Scientist: The target is a bacterial OmpA family protein, possibly just one domain of it: MPDAATKLQIQELLNKIQDAYFDFARHTLRPDAETALRANSKTLSEIIQQYPDFRLTVEGYCDERGSDEFNMALGDARAKQAKDYLVSLGLPGGQLKTVSYGKEKQVCTEHDEDCWQKNRRAHLTQAQ

The starting binder is a nanobody: EVQLVESGGGLVQAGGSLRLSCVASGITLGDNLLAWYRQPPGNERDWVATIYYDKTYYADSVKGRFTVSRDNAKNTLYLQMNSLEPEDTATYYCWDGDNEIWGQGTLVTVSS

The predicted pose of the binder on its target:
Amino acid sequence: MPDAATKLQIQELLNKIQDAYFDFARHTLRPDAETALRANSKTLSEIIQQYPDFRLTVEGYCDERGSDEFNMALGDARAKQAKDYLVSLGLPGGQLKTVSYGKEKQVCTEHDEDCWQKNRRAHLTQAQ
Amino acid sequence: EVQLVESGGGLVQAGGSLRLSCVASGITLGDNLLAWYRQPPGNERDWVATIYYDKTYYADSVKGRFTVSRDNAKNTLYLQMNSLEPEDTATYYCWDGDNEIWGQGTLVTVSS
């Protein structure tokens, strides 16, 4: 386990990490999502270089529309697309894993497009 | 030209089975996000099943009765439908989410 100073340093770098956003019912990366993931790859490379045991979870999320199982599939595809793009940029695939939360853990609960867009995302976080 | 062509639909008695095929041409299905949908007469199109890489997902109404699979050597997506019920009567469509294309549909009629 890293010491307290190391944990703080990792957290400061993780605070720079951006979400990758998706269009309704789509799992393909938009240009803005690719831009965000390219920036993320630089930050993540820095973390991994300094902390070789670092592991990342790529989480896929959906907005509220559709069934739970449909959104689990879509979230999985979103997480996989984001992971594969990061790997194509040089990150070590063995240190990245994916998880789908489907339409669980909504960050916004209003029933409008502004809110739905916030939920359609791939989110990157430190794995345990 | 790029297209998906469904086949295997028809009239079947309740309790019976059918296997639907969706053959792709002009594209490779590969590990794409692939799905089956169905549109019952007079109703909206409903999601049925998805396959992505080695994972499969099913609507609650078909879980345990339907199986989605693919054969990349034949560039074909399958839907095995067992224990069919009259409520399964619909036009079934295949969908490739990576290429954003639909098939033309194949009609399944389940009689009691």
């Amino acid at each position: 386990m890293p010491d307290a100073a190391t944990k703080l340093q990792i957290q400061e770098l993780l605070n720079k990490i951006q979400d990758a956003y998706f269009d309704f019912a789509r799992h393909t990366l938009r240009p803005d999502a690719e831009t965000a993931l390219r920036a993320n790859s630089k930050t993540l490379s820095e973390i991994i270089q300094q902390y070789p045991d670092f592991r990342l979870t790529v989480e896929g999320y959906c907005d509220e529309r559709g069934s739970d199982e449909f959104n689990m599939a879509l979230g999985d595809a979103r997480a996989k697309q984001a992971k594969d793009y990061l790997v194509s940029l040089g990150l070590p695939g063995g240190q990245l894993k994916t998880v789908s939360y489907g339409k669980e853990k909504q960050v916004c609960t209003e029933h409008d497009e502004d809110c739905w867009q916030k939920n359609r995302r791939a989110h990157l976080t430190q794995a345990q | 030209e790029v297209q998906l062509v469904e086949s295997g639909g028809g009239l079947v008695q309740a309790g019976g089975s059918l296997r639907l095929s969706c053959v792709a041409s002009g594209i490779t299905l590969g590990d794409n996000l692939l799905a089956w949908y169905r549109q019952p007469p007079g109703n909206e199109r409903d999601w049925v099943a998805t396959i992505y890489y080695d994972k499969t997902y099913y609507a609650d109404s078909v879980k345990g009765r339907f199986t989605v699979s693919r054969d990349n050597a034949k560039n074909t997506l399958y839907l095995q439908m067992n224990s069919l019920e009259p409520e399964d009567t619909a036009t079934y469509y295949c969908w490739d989410g990576d290429n954003e294309i639909w098939g033309q549909g194949t009609l399944v009629t389940v009689s009691s």

With residues numbered sequentially along each chain, not by an antibody scheme, how does it sit?

Colleague: It covers a helical face of the target, from Glu69 to Lys80, and a neighboring loop. The binder's CDR2 lies along the helix through Thr50, Tyr52, Tyr53, Lys55 and Tyr57, joined by framework Trp47 and Lys63. Its CDR1 residue Leu33 spans helix and loop, while Asp98 and Glu100 in CDR3 meet the target's His27 and Arg26. Every structure and outcome here is a prediction from modeling, with nothing measured.

Scientist: What happens in the first trial, with histidine in place of the binder's Tyr57?

Colleague: It underperforms badly in silico. Tyr57 rests against the target's Glu69, Met72 and Ala73 and hydrogen-bonds to Asp76. With histidine, the binder has no reliable placement. The smaller ring probably cannot cover that patch and still reach the aspartate.

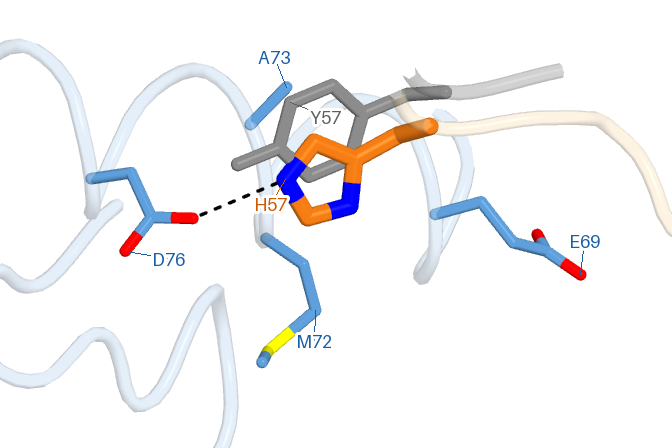
Histidine in place of Tyr57 near target Glu69, Met72, Ala73 and Asp76, with the old side chain gray, the new one orange and target residues blue. Dashes in these pictures mark polar contacts in a single prediction; the discussion ignores those that don't recur across predictions.

Scientist: How about isoleucine in place of Leu33, together with asparagine in place of Asp98?

Colleague: The pair is predicted to be very damaging. Leu33 touches target His27 and Ala77, and Asp98 hydrogen-bonds to that same histidine. The variant's pose is uncertain, and the blame cannot be divided between the swaps.

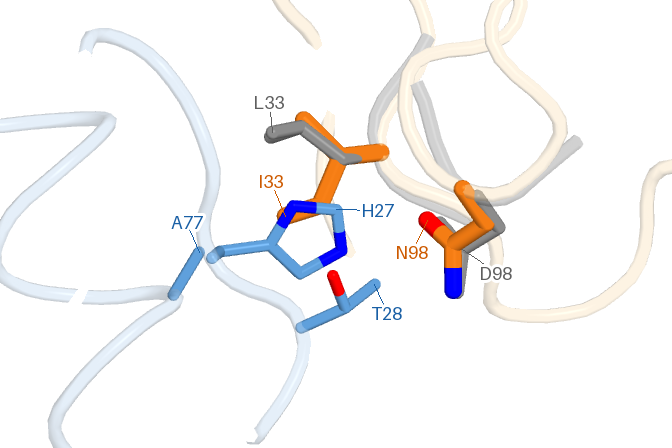
Isoleucine 33 and asparagine 98, overlaid on the earlier pose, near target His27, Thr28 and Ala77.

Scientist: And methionine in place of Tyr57?

Colleague: That is expected to hurt greatly, leaving no dependable binding arrangement. Methionine is hydrophobic, but has neither a flat ring to lay on the helix nor a hydroxyl for target Asp76.

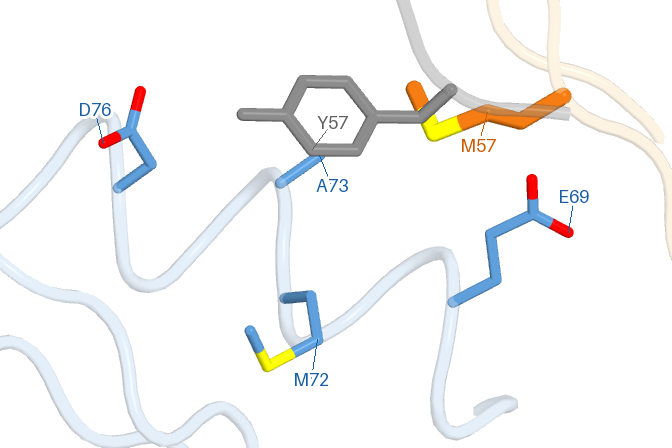
Methionine in place of Tyr57 near target Glu69, Met72, Ala73 and Asp76.

Scientist: What does glycine in place of Asp98 do?

Colleague: It underperforms by a wide margin in silico, and the docking becomes doubtful. Glycine removes the side chain that bonds to target His27, and may also loosen CDR3.

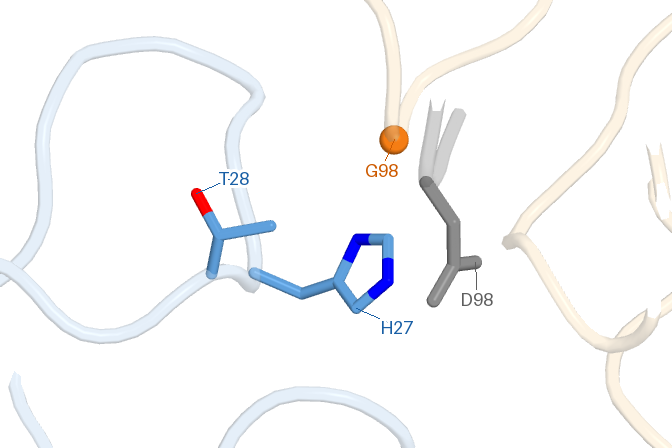
Glycine in place of Asp98 near target His27 and Thr28.

Scientist: Suppose it is threonine in place of Asp98.

Colleague: That is expected to hurt, though less severely. Threonine can form hydrogen bonds, but no trustworthy pose emerges. Its neutral, branched side chain seems a poor substitute for a carboxylate beside target His27.

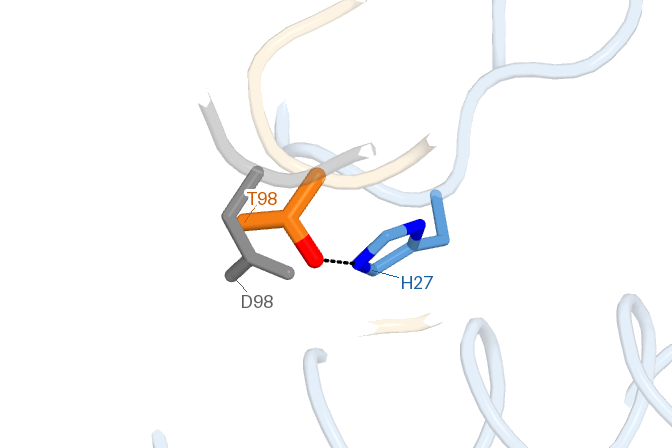
Threonine in place of Asp98 near target His27.

Scientist: Next is glutamine in place of Tyr52, with arginine in place of Lys55.

Colleague: Together they are predicted to be highly damaging. Tyr52 lies against target Ala77 and Lys80, while Lys55 forms a salt bridge with Asp76. The variant cannot be placed with confidence. Arginine keeps the charge, so the lost ring is a plausible cause, but this trial cannot separate them.

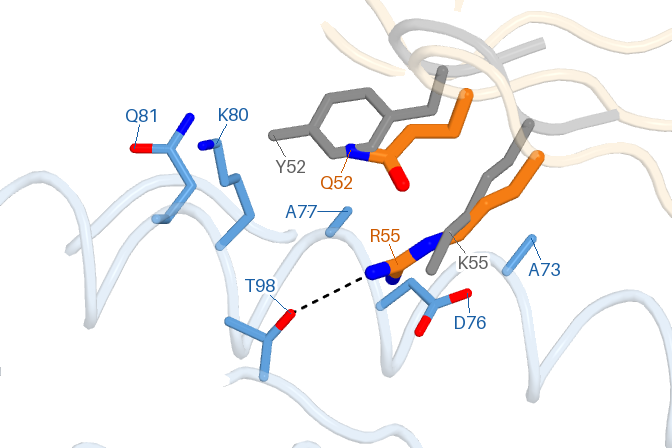
Glutamine 52 and arginine 55 near target Ala73, Asp76, Ala77, Lys80, Gln81 and Thr98.

Scientist: What about glutamine in place of Glu100?

Colleague: It underperforms in silico. Glu100 lies along target Arg26 and forms a salt bridge with it. Glutamine has a similar shape without the charge, and the pose becomes unreliable, suggesting that the charge matters.

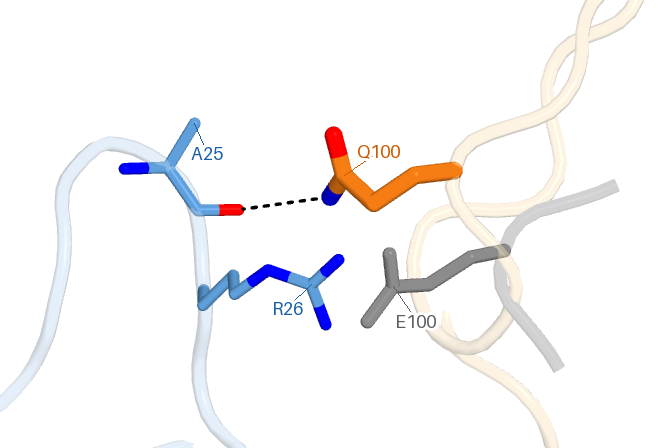
Glutamine in place of Glu100 near target Ala25 and Arg26.

Scientist: How does leucine in place of Tyr57 fare?

Colleague: It is expected to hurt substantially. Leucine cannot hydrogen-bond to target Asp76 through its side chain, and the complex is left unresolved. Hydrophobic bulk alone appears insufficient.

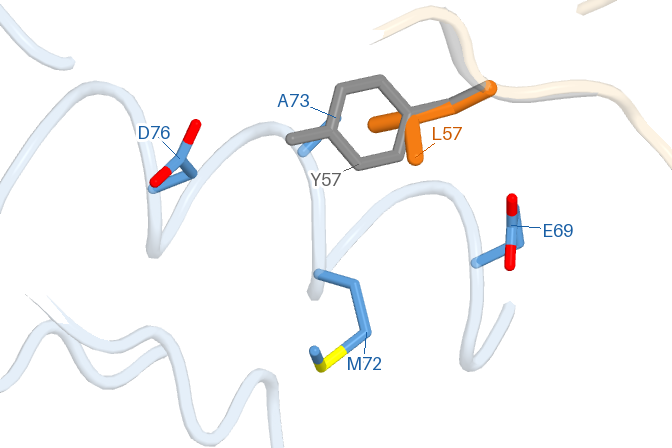
Leucine in place of Tyr57, overlaid on the earlier pose, near target Glu69, Met72, Ala73 and Asp76.

Scientist: And tyrosine in place of Asp98?

Colleague: The swap is predicted to be severely damaging, with no credible pose. A large neutral ring probably cannot reproduce aspartate's short polar link to target His27.

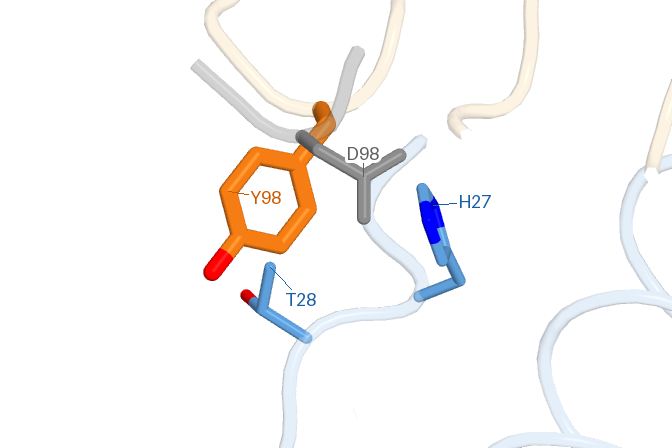
Tyrosine in place of Asp98 near target His27 and Thr28.

Scientist: Now take phenylalanine in place of Leu33, with arginine in place of Tyr53.

Colleague: This outperforms the starting design by a wide margin in silico and becomes the parent sequence. Phe33 keeps leucine's contacts with target His27 and Ala77 and extends to Ala73 and Leu74. Arg53 lies against target Lys80, as the tyrosine does, and adds a salt bridge to Asp84. Fuller hydrophobic packing and the new charge pair may both contribute, but neither is isolated. The gain comes even though binder Lys55 now sits near the like-charged target Lys80.

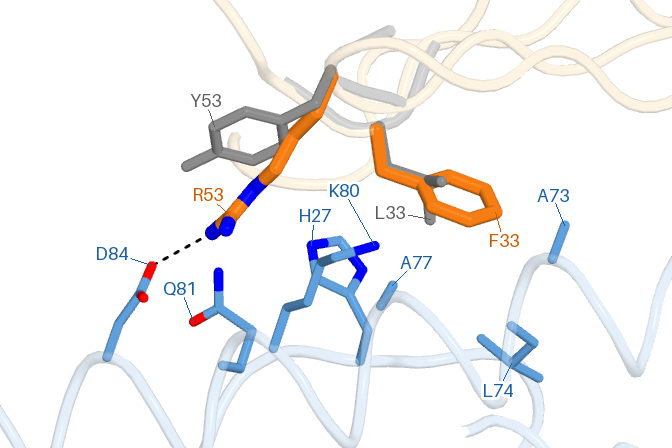
Phenylalanine 33 and arginine 53 near target His27, Ala73, Leu74, Ala77, Lys80, Gln81 and Asp84.

Scientist: On that parent sequence, what does aspartate in place of Glu100 do?

Colleague: It is predicted to be advantageous and is carried forward. Aspartate preserves both the packing and the salt bridge with target Arg26. Elsewhere, the backbone of binder Gly97 gains a hydrogen bond to Arg26, and Phe33 reaches target Phe70. The shorter acid may let the binder settle closer.

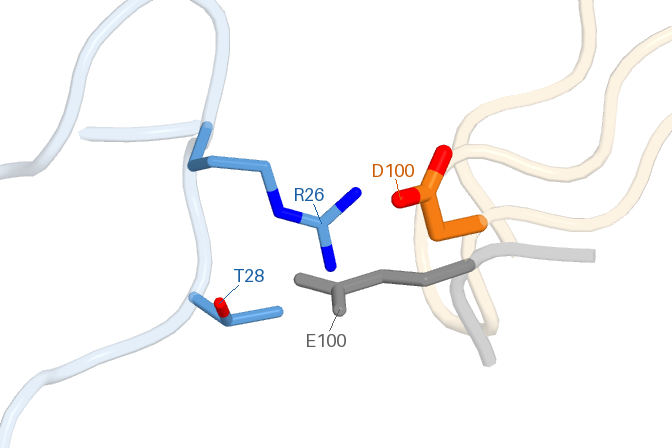
Aspartate in place of Glu100 near target Arg26 and Thr28.

Scientist: What about leucine in place of Asp98?

Colleague: It falls far behind, underperforming the parent sequence in silico. Asp98 here bonds to target His27 and, through its backbone, to Arg26. Leucine is similar in size but nonpolar, and its pose is uncertain, again suggesting a need for the carboxylate.

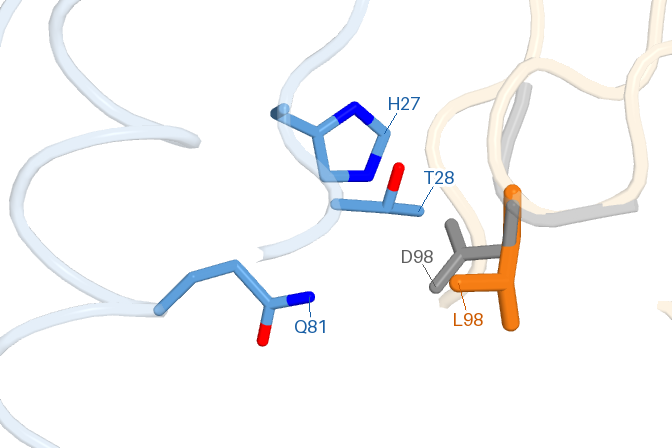
Leucine in place of Asp98 near target His27, Thr28 and Gln81.

Scientist: And isoleucine in place of Phe33?

Colleague: That is expected to hurt badly. The ring contacts target His27, Phe70, Ala73, Leu74 and Ala77, whereas isoleucine yields no convincing placement. Being smaller and branched near the backbone, it probably fills this space poorly.

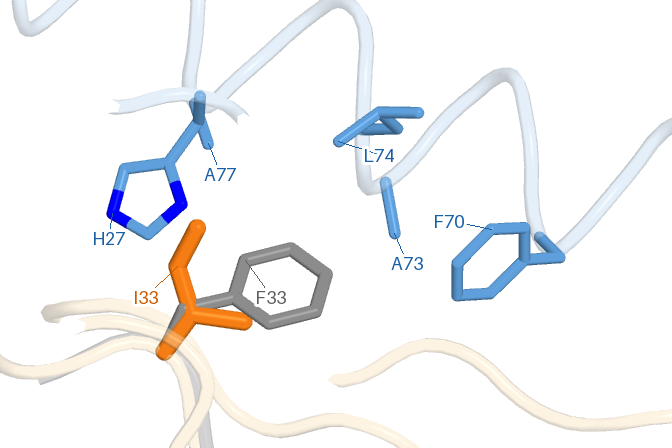
Isoleucine in place of Phe33, overlaid on the earlier pose, near target His27, Phe70, Ala73, Leu74 and Ala77.

Scientist: What happens with phenylalanine in place of Tyr57?

Colleague: It is predicted to be very damaging. Only the hydroxyl is removed, yet the binder loses its well-defined position. That points to the hydrogen bond with target Asp76, which histidine, methionine and leucine presumably also fail to supply.

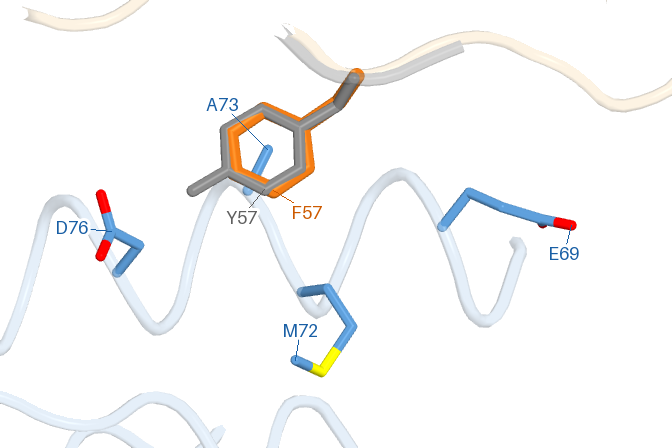
Phenylalanine in place of Tyr57 near target Glu69, Met72, Ala73 and Asp76.

Scientist: How about aspartate in place of Lys55?

Colleague: It is predicted to be tolerated, with essentially no change, so the parent sequence keeps lysine. Lys55 by now only grazes target Asp76 and Lys80. Aspartate forms a salt bridge with Lys80 but sits near the negative Asp76, so attraction and repulsion may cancel.

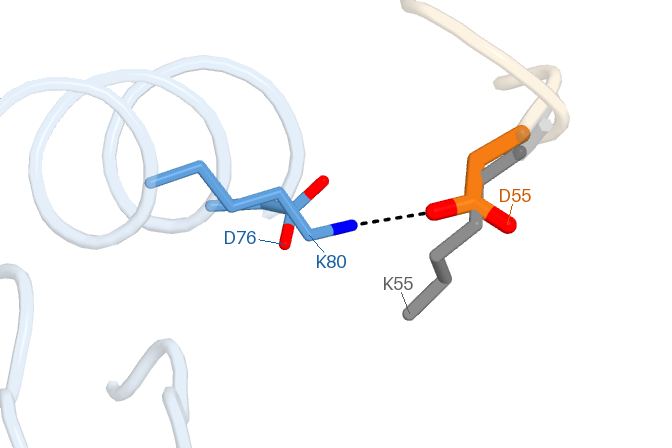
Aspartate in place of Lys55 near target Asp76 and Lys80.

Scientist: And leucine in place of Tyr52?

Colleague: It underperforms heavily in silico, with no secure pose. Tyrosine's broad ring covers target Ala77 and Lys80, and leucine probably cannot match that surface. The variant with glutamine here fits this reading too.

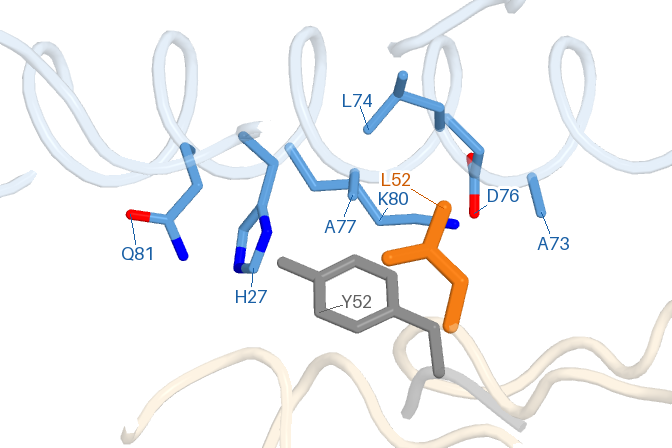
Leucine in place of Tyr52, overlaid on the earlier pose, near target His27, Ala73, Leu74, Asp76, Ala77, Lys80 and Gln81.

Scientist: What does valine in place of Thr50 do?

Colleague: It is expected to help and is kept. Threonine only brushes target Ala73, while valine nestles against both Ala73 and Phe70. Exchanging a hydroxyl for a methyl preserves the shape and likely suits these nonpolar neighbors.

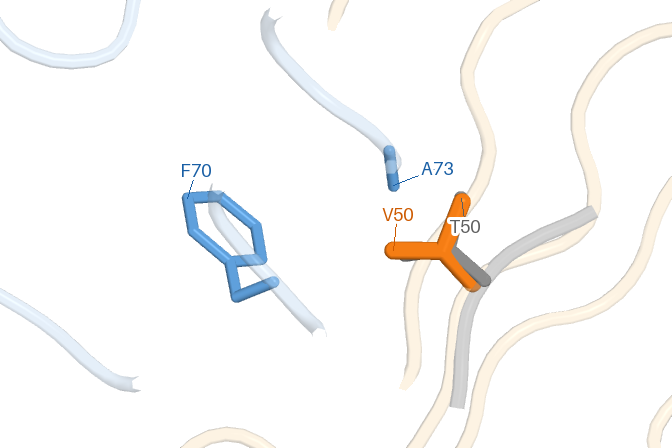
Valine in place of Thr50 near target Phe70 and Ala73.

Scientist: Which design comes out best overall?

Colleague: The one carrying Phe33, Val50, Arg53 and Asp100. It far outperforms the start in silico, with a confidently modeled interface. Its sequence is: EVQLVESGGGLVQAGGSLRLSCVASGITLGDNFLAWYRQPPGNERDWVAVIYRDKTYYADSVKGRFTVSRDNAKNTLYLQMNSLEPEDTATYYCWDGDNDIWGQGTLVTVSS

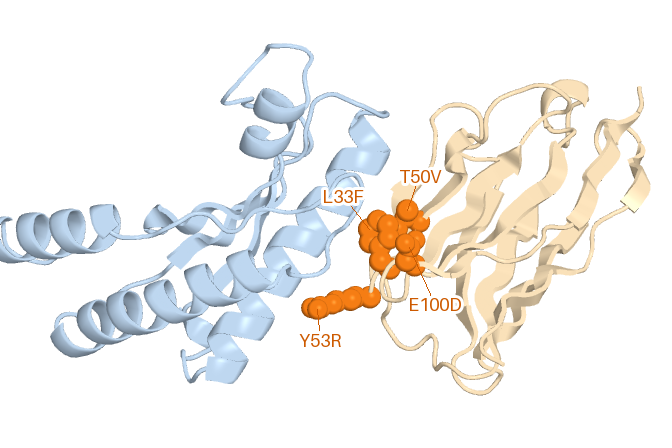
The whole final complex, with the target pale blue, the binder pale orange and side chains that differ from the start as orange spheres.

Scientist: So what does this target want from a binder?

Colleague: The predictions favor a hydrophobic center with well-matched polar edges. In the center, the binder's Phe33 and Val50 cover the target patch around Phe70 and Ala73, beside Trp47, which no trial changes. Along the helix, they favor tyrosine at binder position 52 over target Ala77 and Lys80, and tyrosine at 57 with its hydroxyl on Asp76. Arg53 pairs with target Asp84, though its separate contribution is unknown, and binder position 55 accepts either charge.

At the target loop, they favor aspartate at binder position 98 for His27 and an acid at 100 for Arg26, preferably the shorter aspartate. They weigh against isoleucine at 33, losing the ring at 52 or the hydroxyl at 57, and neutralizing either of those CDR3 acids.